Student: The target is a DUF5339 domain-containing protein from Morganellaceae.

Target sequence: MKRLLLAFCLTPVLAMAENAPLNISELANDYCEITGQTLSEAYSTNKTNSELTQATIAKLKSENVDLKQLETLESDLRQNLATAIDAIRSNKSNFANEADFQKSLNDSISACKLQTELLLNKS

Starting nanobody, numbered sequentially: EVQLQASGGGLVQAGGSLRLSCAASGRTFSRYPMAWFRQAPGKEREFVTAILFNGGGTSYTDSVKGRFTISRDNAKNTVYLEMNSLKPEDTAVYYCATSRRRIIMFFFIDVAYDYWGQGTQVTVSS

Tutor: Every structure and outcome here comes from prediction, with nothing measured in an assay.

Student: Does R101K+R102S make the binder less effective?

Tutor: No, about equally effective, as predicted. In the binder's CDR3, R101 rests against target N80, and R102 makes a backbone hydrogen bond to target Q115. The variant cannot be placed reliably, so its contacts are unknown.

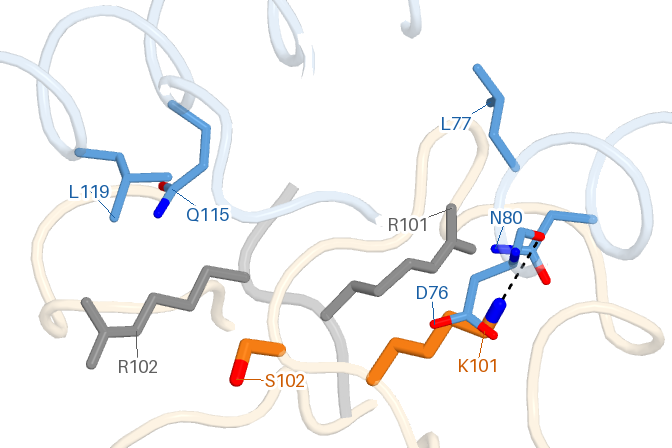
R101K+R102S near target N80 and Q115, with old side chains gray, new ones orange and target residues blue. These views use one predicted model apiece and draw its polar contacts as dashes; the text counts only contacts that most of the models share.

Student: Would S59Q+F106W be a step backward?

Tutor: No, the prediction is more like standing still. S59 in CDR2 grazes target D107, while F106 in CDR3 lies against target L39, L105 and S108. Where the larger replacements sit is uncertain.

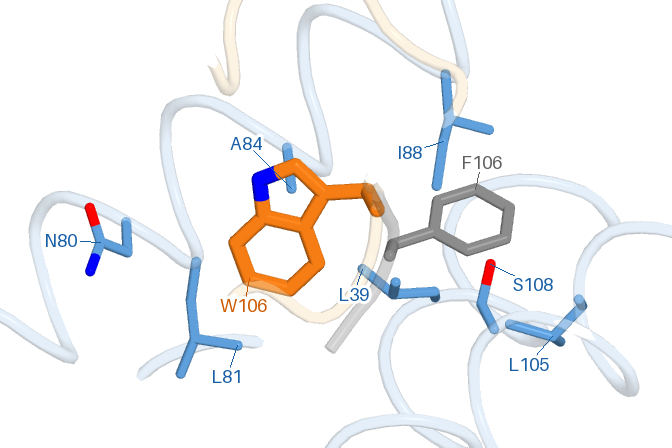
F106W near target L39, L105 and S108.

Student: Is it correct that G55I+I103N outperforms the parent sequence?

Tutor: Incorrect; it is predicted to underperform. G55 in CDR2 skims target L114 and L118, and I103 in CDR3 meets target Q115, T116 and L119. Asparagine may suit that partly greasy patch poorly, but the pose is uncertain and either substitution could be responsible.

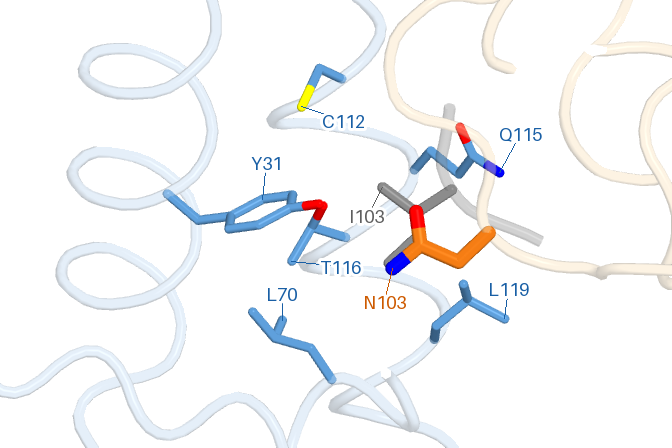
I103N near target Q115, T116 and L119.

Student: Gain, loss or no change from R101P+I103T?

Tutor: No predicted change. P101 gives up the contact with target N80. T103, branched like isoleucine, hydrogen-bonds to target T116 and touches target Y31, while binder M105 trades Y31 for target L39. These exchanges may balance out.

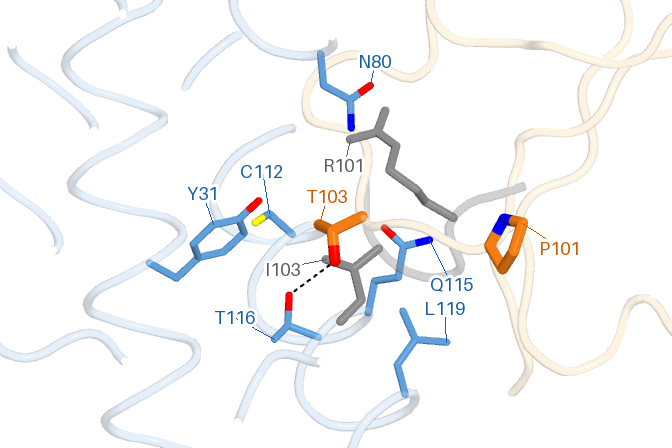
R101P+I103T near target Y31, N80 and T116.

Student: Does I104V+I109F weaken the binder?

Tutor: No, predicted binding improves, and this becomes the parent sequence. In CDR3, I104 has no stable contact, whereas V104 makes a backbone hydrogen bond to target Q115. I109 touches target A84 and A87; the larger F109 ring reaches A87, I88, N91 and F95, a mostly nonpolar patch. Either substitution could supply the gain.

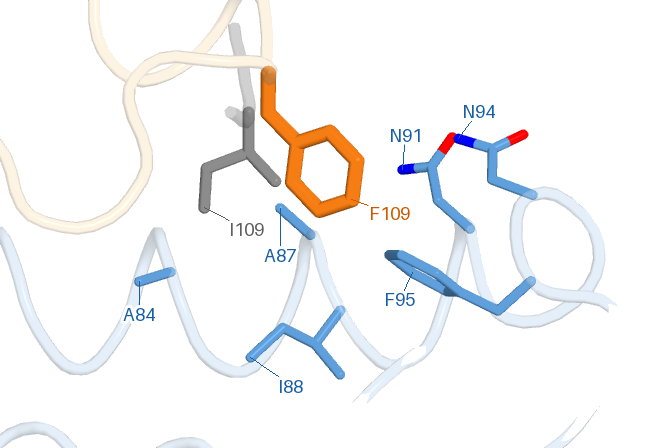
I109F near target A87, I88, N91 and F95.

Student: Would G56L+F109P set the binder back?

Tutor: Yes, predicted binding worsens sharply. G56 in CDR2 only brushes target L114. Proline removes the ring lying against target I88 and F95 and constrains the backbone, a plausible cost, though the pose is unreliable and G56L may contribute.

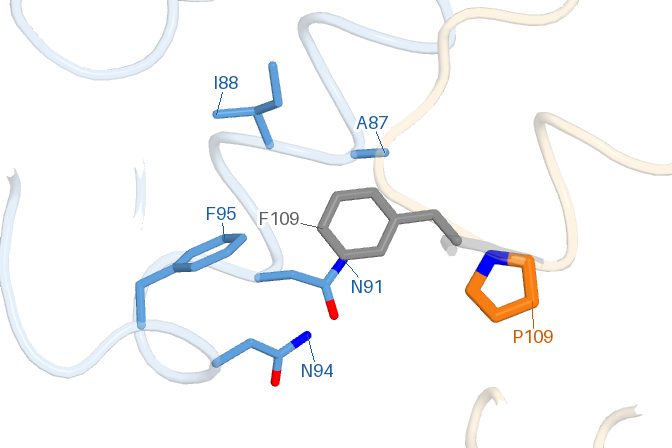
F109P, laid onto the parent's pose, near target A87, I88 and F95.

Student: Does I103K+F109Y outperform the parent sequence?

Tutor: No, it is predicted to underperform badly. Lysine puts a charge where I103 meets target Q115 and T116, and tyrosine adds a hydroxyl to the ring beside target I88 and F95. Burying either could be costly, but the new contacts are unresolved.

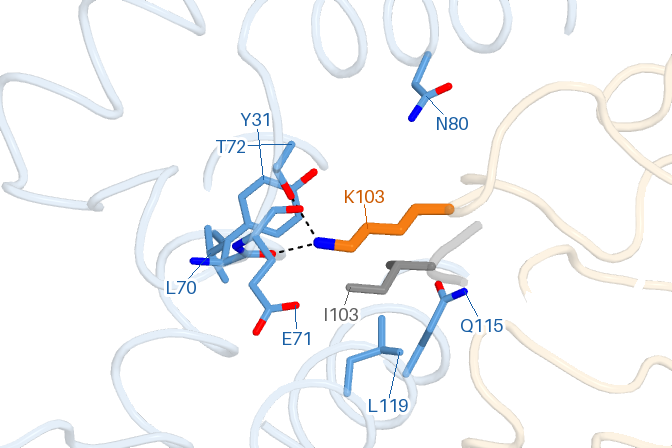
I103K near target L70, Q115 and L119.

Student: Gain, loss or no change from I103S?

Tutor: A predicted loss, attributable to this position alone. The pose is uncertain, but serine probably offers too little surface to target Q115 and T116. Threonine, tolerated earlier alongside R101P, keeps a branch that serine lacks.

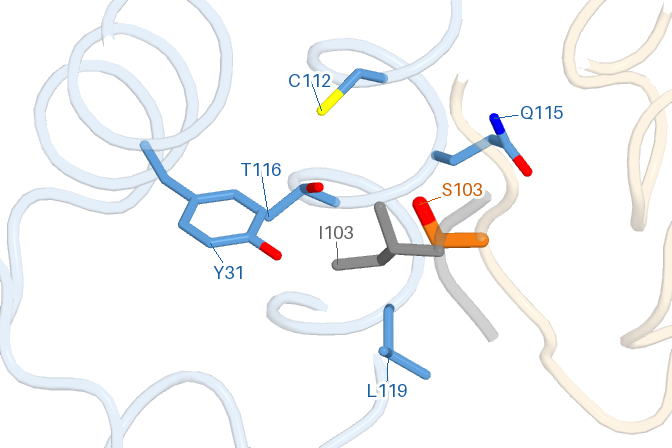
I103S near target Q115, T116 and L119.

Student: Does L52F render the binder less effective?

Tutor: No, more effective in the prediction, so it joins the parent sequence. This CDR2 position touches target A111 and Q115 both before and after; the broad ring may simply cover them better. The gain comes despite binder R31 and R102 now lying near the like-charged target K122.

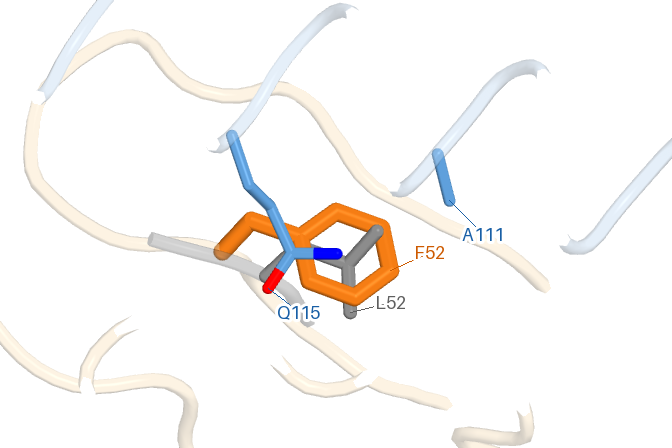
L52F beside target A111 and Q115.

Student: Would G56Y+F109L be a step backward?

Tutor: Yes, modelled binding worsens. Y56 loses glycine's faint contacts with target L114 and L118. L109 only grazes target A87 and I88 and no longer reaches F95, and binder R101 leaves target N80. Being hydrophobic may not suffice at 109, although G56Y clouds the comparison.

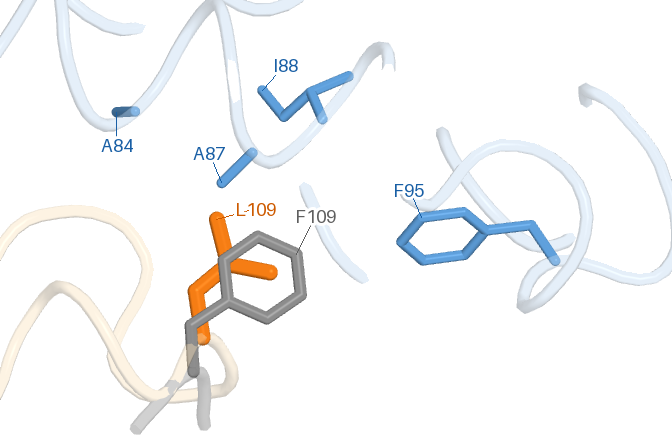
F109L near target A87, I88 and F95.

Student: Is it correct that G57A beats the parent sequence?

Tutor: Incorrect; predicted performance is on par. The added methyl in CDR2 turns a glancing contact with target L114 into a firmer one, apparently too little to matter.

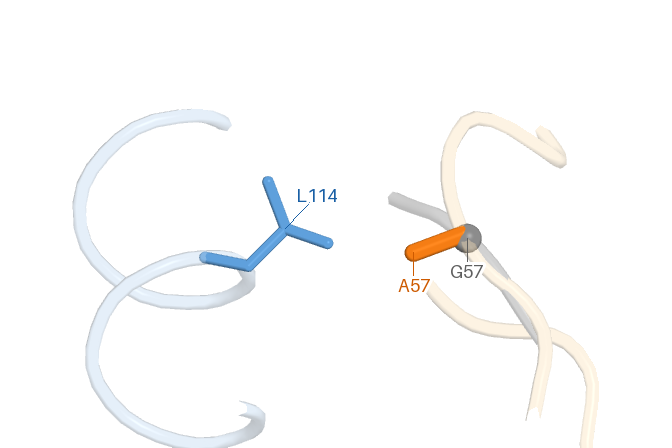
G57A beside target L114.

Student: Gain, loss or no change from V111I?

Tutor: A computed loss. V111 in CDR3 touches target T83, and isoleucine touches both T83 and A87. The contacts don't explain the decline.

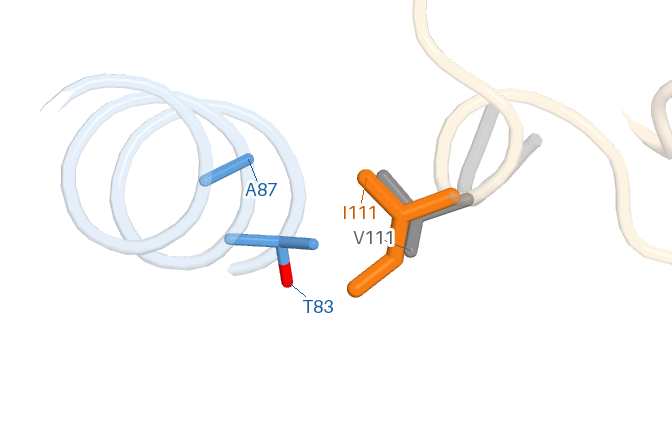
V111I beside target T83 and A87.

Student: Does R101N make the binder less effective?

Tutor: No, it is predicted to be about as effective. R101 hydrogen-bonds to the backbone of target D76 and leans on N80; the shorter asparagine hardly reaches either. Those contacts seem dispensable here.

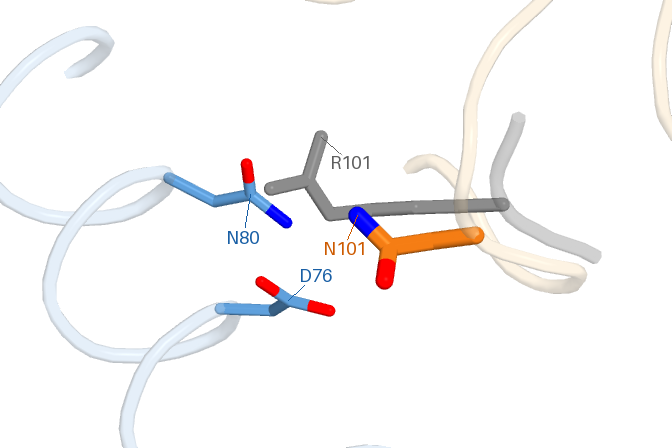
R101N near target D76 and N80.

Student: Would G55I+M105L be a step backward?

Tutor: No, a predicted step forward, giving a new parent sequence. I55 makes no lasting contact where glycine brushed target L118. In CDR3, M105 touches target C32, T35, G36, L39, S108 and C112, with a backbone hydrogen bond to S108; L105 instead sits against target Y31, T35, N80 and L81. Binder R101 gains a salt bridge with target D76, and binder F106 reaches target F95 and S104. The loop may settle better, but neither substitution can be credited alone.

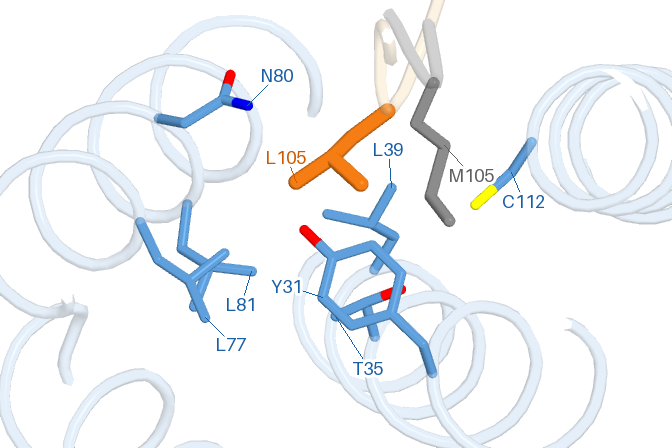
M105L near target Y31, T35, N80 and L81.

Student: Does F52G+V111M outperform the parent sequence?

Tutor: No, it falls far short in the prediction. Glycine loses target A111 and scarcely meets Q115, while M111 adds target A87 to T83. Also gone are binder R100's salt bridge with target D76, V104's hydrogen bond to target Q115 and F106's contact with target F95. Both substitutions are suspect, since a ring helped at 52 and extra bulk hurt at 111.

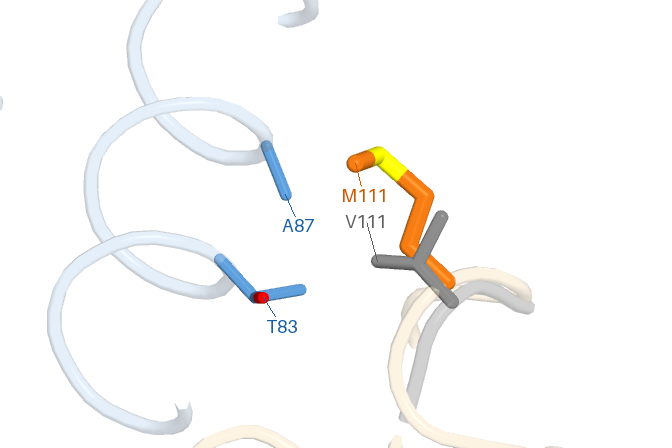
V111M beside target T83 and A87.

Student: Gain, loss or no change from R31V+R102K?

Tutor: No computed change. R31 in CDR1 touches target L118 and hydrogen-bonds to its backbone; valine merely skims target K122. K102 loses arginine's contact with target L119 but keeps the salt bridge with target E71, suggesting either positive side chain serves.

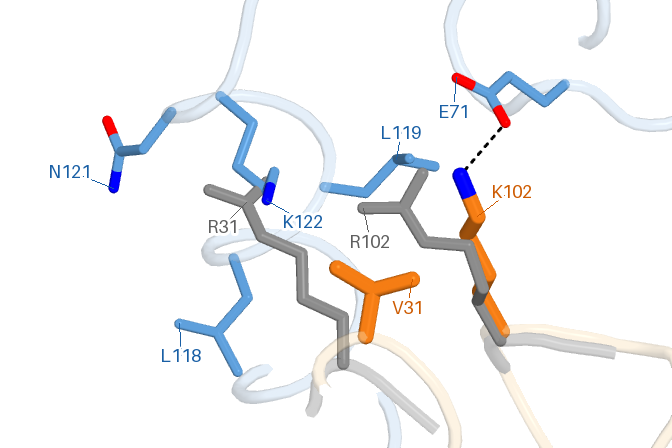
R31V+R102K near target E71, L118, L119 and K122.

Student: Does F53P+F107P weaken the binder?

Tutor: No, predicted binding strengthens, and both are kept. In CDR2, F53 rests on target L118, whereas P53 just brushes L119. In CDR3, F107 touches target D107, S108 and A111; P107 fits against S108, A111 and C112. The pose shifts: framework E44 meets target N94, I103 trades target Q115 for L70, and L105 leaves target N80 and L81. Prolines may stiffen the loops favorably, though their separate effects are unknown.

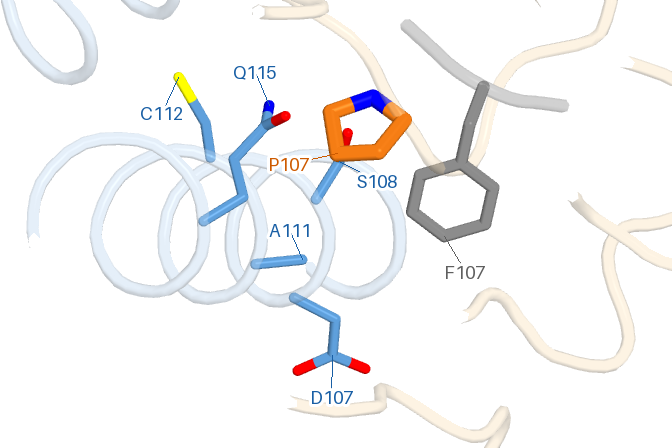
F107P near target S108, A111 and C112.

Student: Which design is best overall?

Tutor: That one, L52F+F53P+G55I+I104V+M105L+F107P+I109F relative to the start. Its predicted binding is far better, with a confidently modelled interface.

Final sequence: EVQLQASGGGLVQAGGSLRLSCAASGRTFSRYPMAWFRQAPGKEREFVTAIFPNIGGTSYTDSVKGRFTISRDNAKNTVYLEMNSLKPEDTAVYYCATSRRRIVLFPFFDVAYDYWGQGTQVTVSS

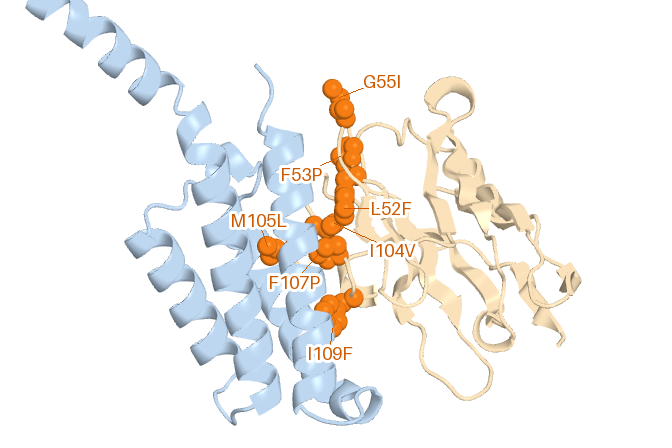
The final complex, target pale blue and binder pale orange, with side chains that differ from the start as orange spheres.

Student: What does this target want from a binder?

Tutor: The predictions favor a largely hydrophobic CDR3 spread across the target's helices. Binder I103 meets target L70, T116 and L119; L105 and F106 cover target Y31, T35, L39 and A84; P107 and F108 flank target S108 and A111; and F109 lies against target I88, F101 and L105. Target Q115 takes a backbone hydrogen bond from binder V104 and contact with the ring of binder F52.

Binder R100 and R101 pair with target D76, and R102 with target E71, though 101 and 102 tolerate replacement in earlier designs. The predictions favor phenylalanine at 52 and 109, a branched side chain at 103 and a compact valine at 111. They argue against serine at 103 and more bulk at 111 and, less certainly because those substitutions come in pairs, against glycine at 52, asparagine or lysine at 103, and proline, leucine or tyrosine at 109.